User: The target is a DUF3168 domain-containing protein from Nocardiaceae.

Target sequence: MSEPLDFPDAELVTMALLDDLGWTCTALPDPAEWAKLGTIIAINRVGGGCDDGITDRALMSVVVVDATRPKAWATAAKVRCRILGAARSLAGGFLIDNTREEVGNTQEPDLAGDNRFVESSYWISFRAQ

Starting nanobody sequence: EVQLVESGGGVVQPGGSLRLSCAASGFIIRFANMYWYRQAAGIERELIASIDVRGNTDYVDSVKGRFTISRDNSENTMYLQMNSLRAEDTGLYYCAASLRFRGEPTLYWGQGTLVTVSS

Predicted structure:
Amino acid sequence: MSEPLDFPDAELVTMALLDDLGWTCTALPDPAEWAKLGTIIAINRVGGGCDDGITDRALMSVVVVDATRPKAWATAAKVRCRILGAARSLAGGFLIDNTREEVGNTQEPDLAGDNRFVESSYWISFRAQ
Amino acid sequence: EVQLVESGGGVVQPGGSLRLSCAASGFIIRFANMYWYRQAAGIERELIASIDVRGNTDYVDSVKGRFTISRDNSENTMYLQMNSLRAEDTGLYYCAASLRFRGEPTLYWGQGTLVTVSS
Repeated sequence: MSEPLDFPDAELVTMALLDDLGWTCTALPDPAEWAKLGTIIAINRVGGGCDDGITDRALMSVVVVDATRPKAWATAAKVRCRILGAARSLAGGFLIDNTREEVGNTQEPDLAGDNRFVESSYWISFRAQ
Repeated sequence: EVQLVESGGGVVQPGGSLRLSCAASGFIIRFANMYWYRQAAGIERELIASIDVRGNTDYVDSVKGRFTISRDNSENTMYLQMNSLRAEDTGLYYCAASLRFRGEPTLYWGQGTLVTVSS
């Protein structure tokens, strides 16, 4: 391969890591579609960078939506275990260097009418590959 | 099904203000990273402002202090407040969203709204 090495796309790798726990995406579709999708896991890079030129450290936001509040919390707990256990493992064909929790699973108290989603954030890091 | 519709562009004098709107459908803006780009004639589109799912904002230096990105989650609409407009702000303004539904890492774009700053 003559192609240069590059840092993996943190959103795609994280989606691959979590894809068997639910429907992974980077934006929630209209609520009318949620019943068809079942468990939804929305993943967005919201920060980080590669300040040393060697390791890309991505700050990842994760939102879990499920059919009920207890199911959303149960899925969020599985997501937490999967991410925190992913250091030095492959996802989507790319090696994850390290993972660390930034903000643990929580719910926003002011989201009127729907408490079926759980938010969290994690640092996930990669080297060029 | 995903649509982004910009509005609020027009002709304004230097030093004036405009507020651009980006009405989104097909997804929930609260849980997406959103962006404003602009394109002057003969130049590539330039990212000028962003707002992430946590509400953190960022701006290119040339608009810092003059432009403010915001969103109204109840209206599923993003805004760009543009103050102290200059001739070099003239161009097409696009809203964009990073929407990835398994294996499609692309930005989705609106059609643009024209801003003309002229004396």

Expert: Every structure and outcome here reflects a computational prediction of the interface rather than a laboratory measurement.

User: Numbering sequentially along each chain, what does R102→W in the binder's CDR3 do?

Expert: It ranks worse, so the starting sequence remains the working design. R102 forms a salt bridge with target D19, which tryptophan cannot make. The variant has no reliable docked position, leaving its new contacts unknown.

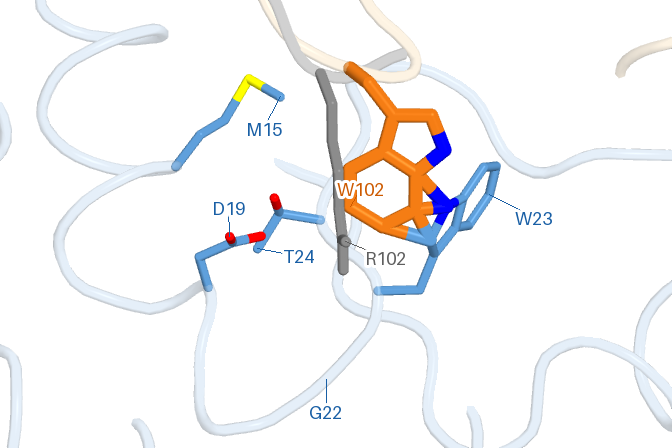
R102→W near target D19 and W23, with the old side chain gray, the new one orange and target residues blue. Here and below, any dashes link polar atoms that lie close in one sampled model; the text goes by what most predictions agree on, which may be fewer bonds.

User: What about R100→A + F101→I in the same loop?

Expert: The pair outperforms the start in silico and becomes the working design. Alanine gives up salt bridges to target D9 and E11 but keeps the packing on M15 and T26 and the backbone hydrogen bonds to T26. Binder position 101 moves from target W23 and C25 to A27, and binder R102 loses its bridge to target D19. Those salt bridges appear dispensable, though this round cannot credit either substitution alone.

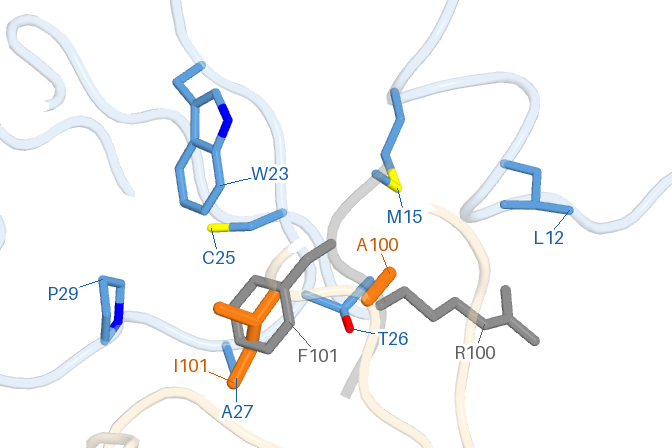
R100→A + F101→I with target M15, W23, C25, T26 and A27.

User: How does I101→Y fare?

Expert: It is predicted to bind far worse and is dropped. Isoleucine rests against target A27, whereas the tyrosine variant cannot be placed with confidence. A long, rigid ring may fit poorly there.

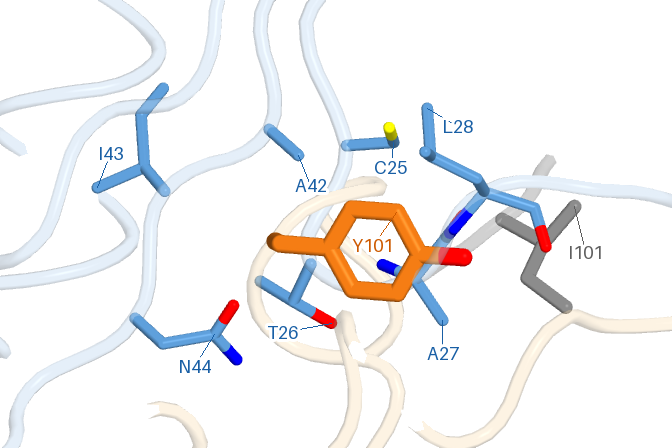
I101→Y overlaid on the earlier pose, near target T26, A27 and N44.

User: And I101→R?

Expert: The ranking is about level, so I101 stays. Arginine lies against target W23 instead of A27. Elsewhere, binder I28 and A32 gain packing on target W34 and A27 respectively, and binder S98 gains a backbone hydrogen bond to target T26. These additions may simply offset the lost contact.

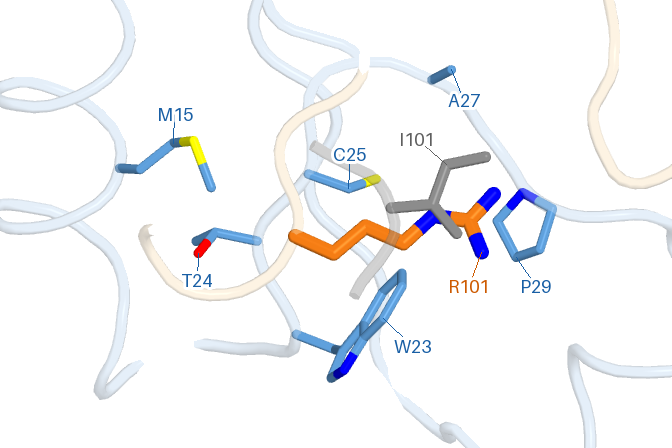
I101→R with target W23, A27 and P29.

User: What happens with N33→R in CDR1?

Expert: A large predicted loss follows, and N33 is kept. Asparagine hydrogen-bonds to the backbone of target R45, while arginine yields no convincing complex. It is probably too long to reproduce that bond.

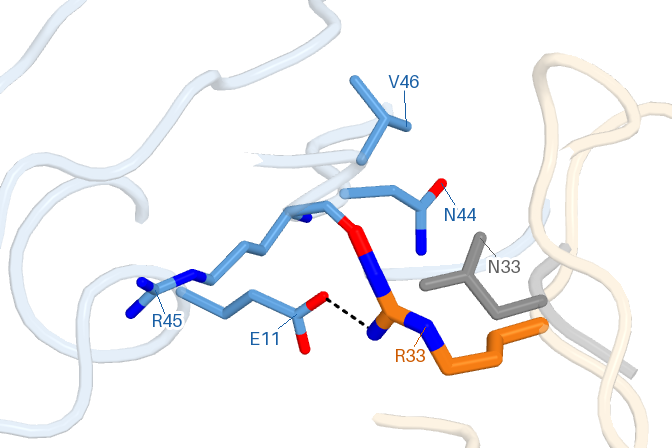
N33→R beside target N44, R45 and V46.

User: What does F27→I do in that loop?

Expert: It ranks far worse and is set aside. Binder F27 covers target A27, and the variant's placement is uncertain. Both side chains are hydrophobic, so the ring's reach or flat shape may be what matters.

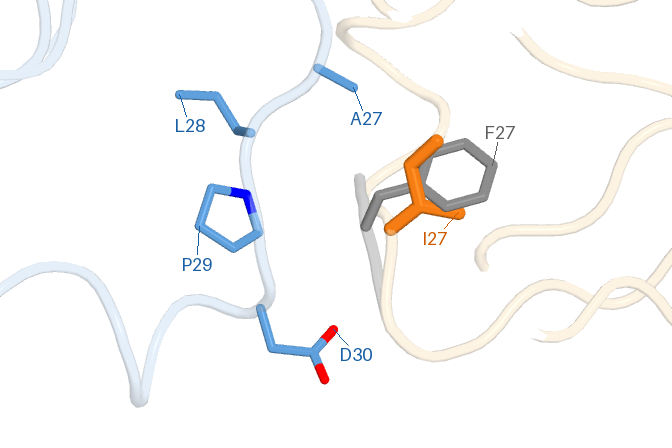
F27→I overlaid on the earlier pose, near target A27 and P29.

User: How about R54→F in CDR2?

Expert: This underperforms badly in silico, so R54 remains. Arginine leans on target V46, and no dependable arrangement emerges with phenylalanine. Although that contact is nonpolar, the site may need arginine's flexibility or charged tip.

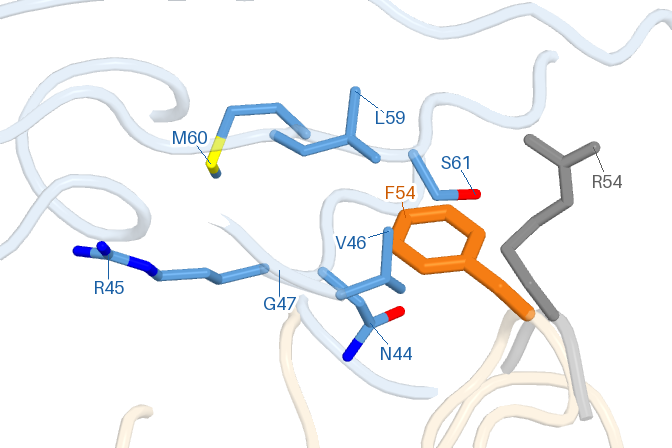
R54→F overlaid on the earlier pose, near target V46, L59 and S61.

User: And L99→K in CDR3?

Expert: Predicted binding is far worse, and leucine stays. Binder L99 sits against target A27, but the lysine variant finds no clear binding mode. Burying a charge against that alanine's methyl group would plausibly be costly.

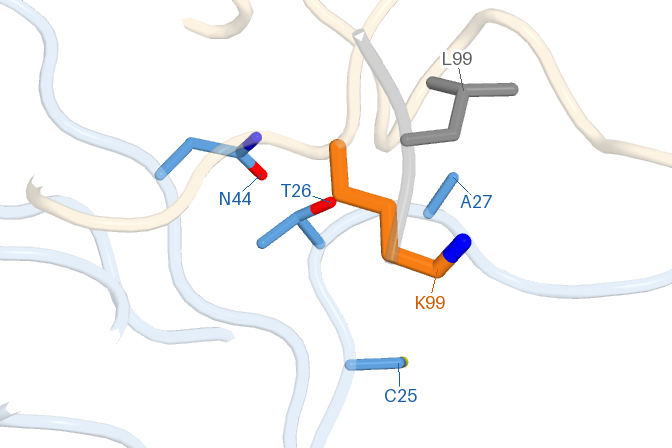
L99→K overlaid on the earlier pose, near target T26 and A27.

User: What comes of D52→L in CDR2?

Expert: It brings a predicted gain and joins the working design. Both residues touch target V46, so the difference probably lies in chemistry. Leucine offers valine a hydrophobic partner and avoids the cost of stripping water from a carboxylate.

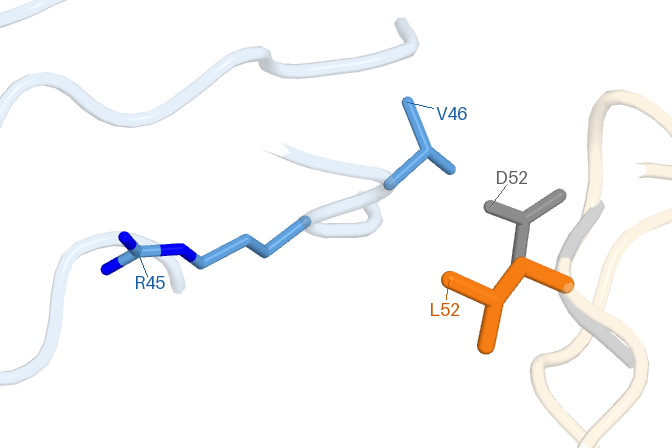
D52→L beside target R45 and V46.

User: What about A100→L + I101→F?

Expert: Together they rank far worse, and neither is kept. In the working design, A100 contacts target M15 and hydrogen-bonds through its backbone to T26, while binder I101 meets target A27 and P29. The variant has no trustworthy placement. Added bulk may crowd the backbone pairing, but either substitution could be responsible.

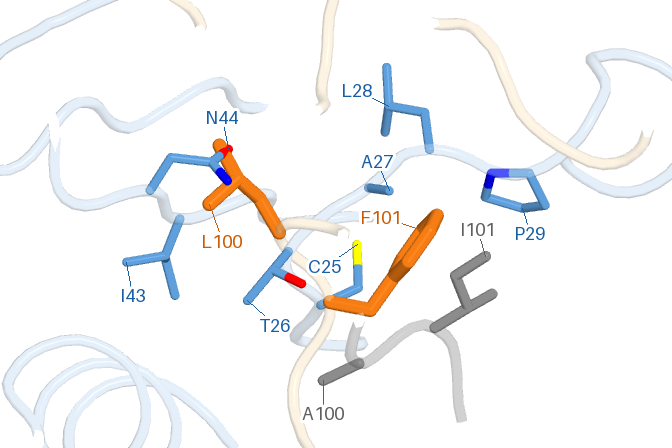
A100→L + I101→F overlaid on the earlier pose, near target T26, A27 and P29.

User: How does restoring arginine with A100→R compare?

Expert: It underperforms in silico, so alanine stays. Arginine recovers the salt bridges to target D9 and E11, keeps the T26 bonds and adds packing on L12, while binder P105 loses its own contact with target L12. This round isolates a preference for alanine over arginine. The bridges may not repay the cost of confining a long, charged side chain and disturbing the proline.

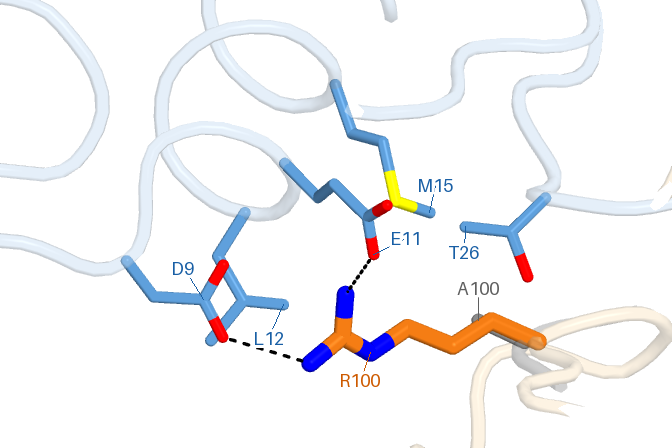
A100→R with target D9, E11, L12, M15 and T26.

User: And I101→K?

Expert: The result is a predicted loss, leaving I101 in place. Lysine trades target A27 and P29 for W23. Binder A32 gains packing on target A27, binder S98 a backbone hydrogen bond to target T26, and binder R102 a salt bridge to target D19. These apparently do not make up for isoleucine's packing, although the contacts do not fully explain why arginine was tolerated in the earlier working design.

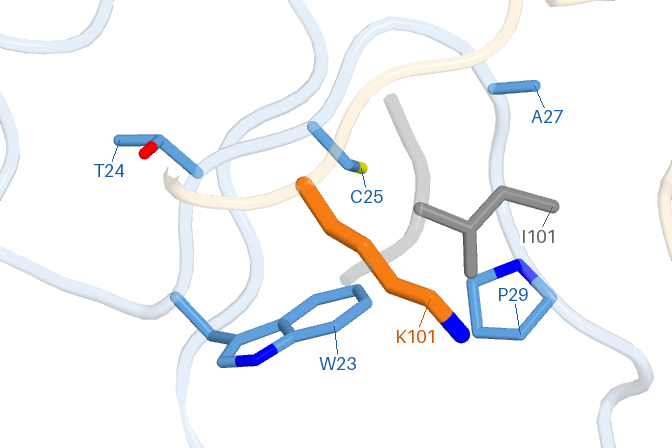
I101→K with target W23, A27 and P29.

User: What does R30→N in CDR1 do?

Expert: It is predicted to bind far worse and is discarded. The salt bridge from R30 to target E119 disappears, and asparagine makes no lasting contact. Binder R54 leaves target V46 to pair with E119 and hydrogen-bond to S61 and the S120 backbone. Binder N56 also loses its bond to the backbone of target V46, and binder L99 comes off target A27. This suggests that R30, by satisfying E119, helps hold the other loops in position.

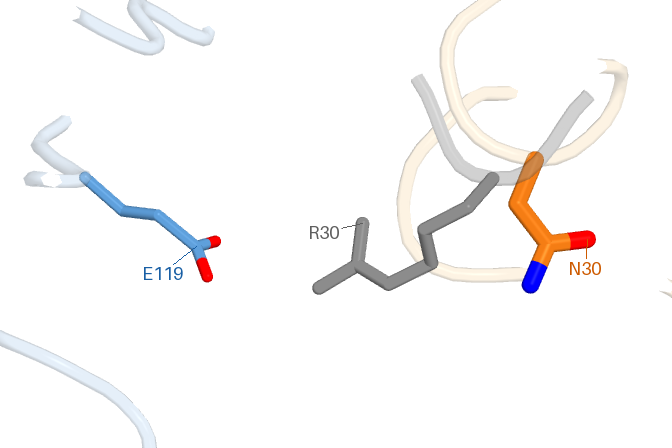
R30→N with target E119.

User: How does S98→I in CDR3 fare?

Expert: It ranks better and is carried forward. Serine and isoleucine both only graze target T26, so direct contacts do not explain the result. A beta-branched side chain might steady the base of the loop.

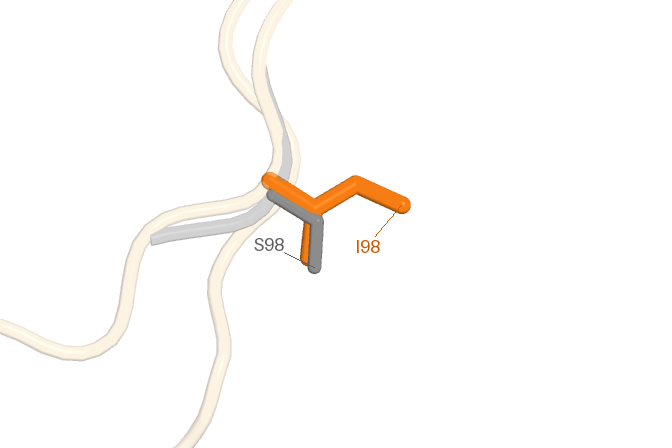
S98→I, with no target residue near enough to be drawn.

User: What about V53→T + A100→L?

Expert: The pair produces a large predicted loss and is not adopted. Binder V53 nestles against target N44 and V46, and the backbone of binder A100 bonds to target T26. No reliable complex is predicted for the variant. Threonine adds polarity beside a valine, and L100 has now appeared in two poorly ranked pairs, but neither effect is isolated.

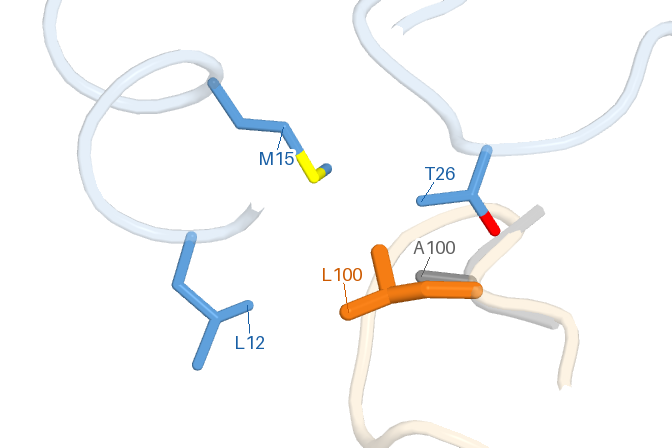
A100→L near target L12, M15 and T26.

User: And N33→I?

Expert: Isoleucine ranks far worse, so asparagine stays. The new side chain cannot hydrogen-bond to the backbone of target R45, and the variant's docking is unresolved. Together with the arginine result, this points to a need for a short polar residue.

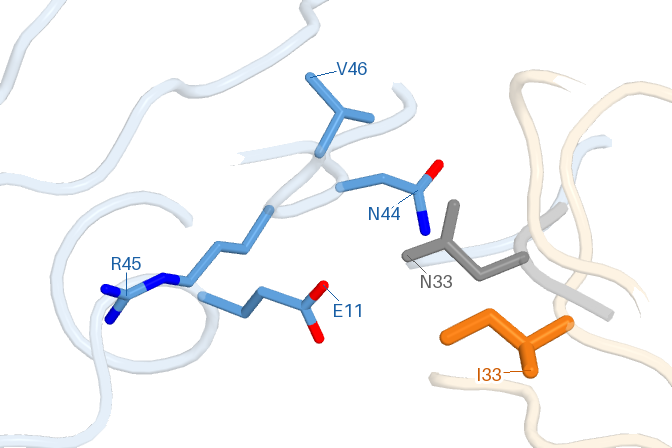
N33→I beside target N44, R45 and V46.

User: What happens with L99→P?

Expert: It underperforms by a wide margin in silico, and L99 is retained. Leucine's contact with target A27 gives way to an uncertain placement. Proline has less reach and restricts the backbone, which may distort the neighboring bonds between binder A100 and target T26.

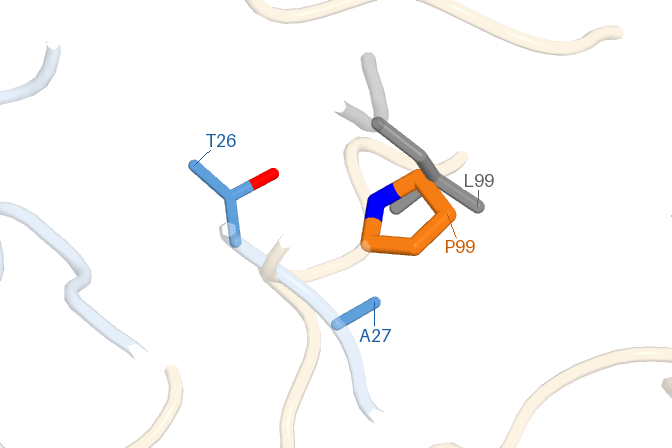
L99→P overlaid on the earlier pose, near target T26 and A27.

User: Which design is best overall?

Expert: The one carrying D52→L + S98→I + R100→A + F101→I. It ranks far better than the start, and its interface is predicted with moderate confidence.

Final sequence: EVQLVESGGGVVQPGGSLRLSCAASGFIIRFANMYWYRQAAGIERELIASILVRGNTDYVDSVKGRFTISRDNSENTMYLQMNSLRAEDTGLYYCAAILAIRGEPTLYWGQGTLVTVSS

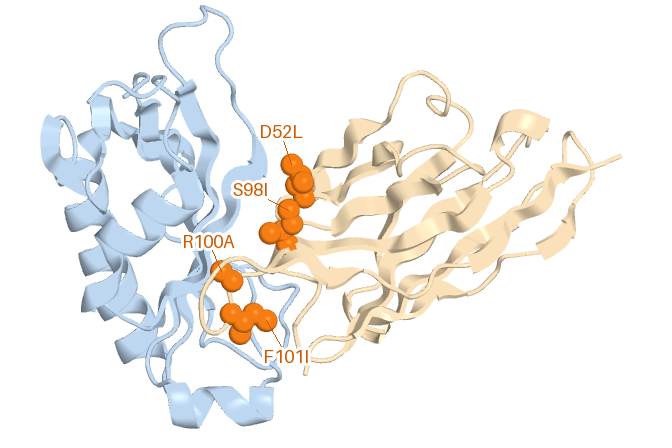
The whole final complex, with the target pale blue, the binder pale orange and side chains that differ from the start as orange spheres.

User: What does this target want from a binder?

Expert: In CDR1, the predictions favor an aromatic F27 over target A27, a positive R30 paired with target E119, and a short polar N33 bonding to the backbone of target R45. Binder I28 and F31 add hydrophobic contacts around target L28, though neither is varied here.

In CDR2, they favor nonpolar packing around target V46 from binder L52 and V53. The long side chain of binder R54 lies along target V46 and L59, and binder N56 bonds to the V46 backbone.

In CDR3, they favor a small A100 whose backbone pairs with target T26, flanked by the binder's aliphatic L99 and I101 on target A27. Isoleucine is also preferred to serine at binder position 98, possibly for loop shape.

On the binder, the predictions argue against removing the charge at 30, losing the ring at 27, or using a long or nonpolar residue at 33. They also disfavor lysine or proline at 99, tyrosine or lysine at 101, phenylalanine at 54 and tryptophan at 102. Extra salt bridges are no guarantee of a predicted gain, since arginine at 100 forms them and still ranks below alanine.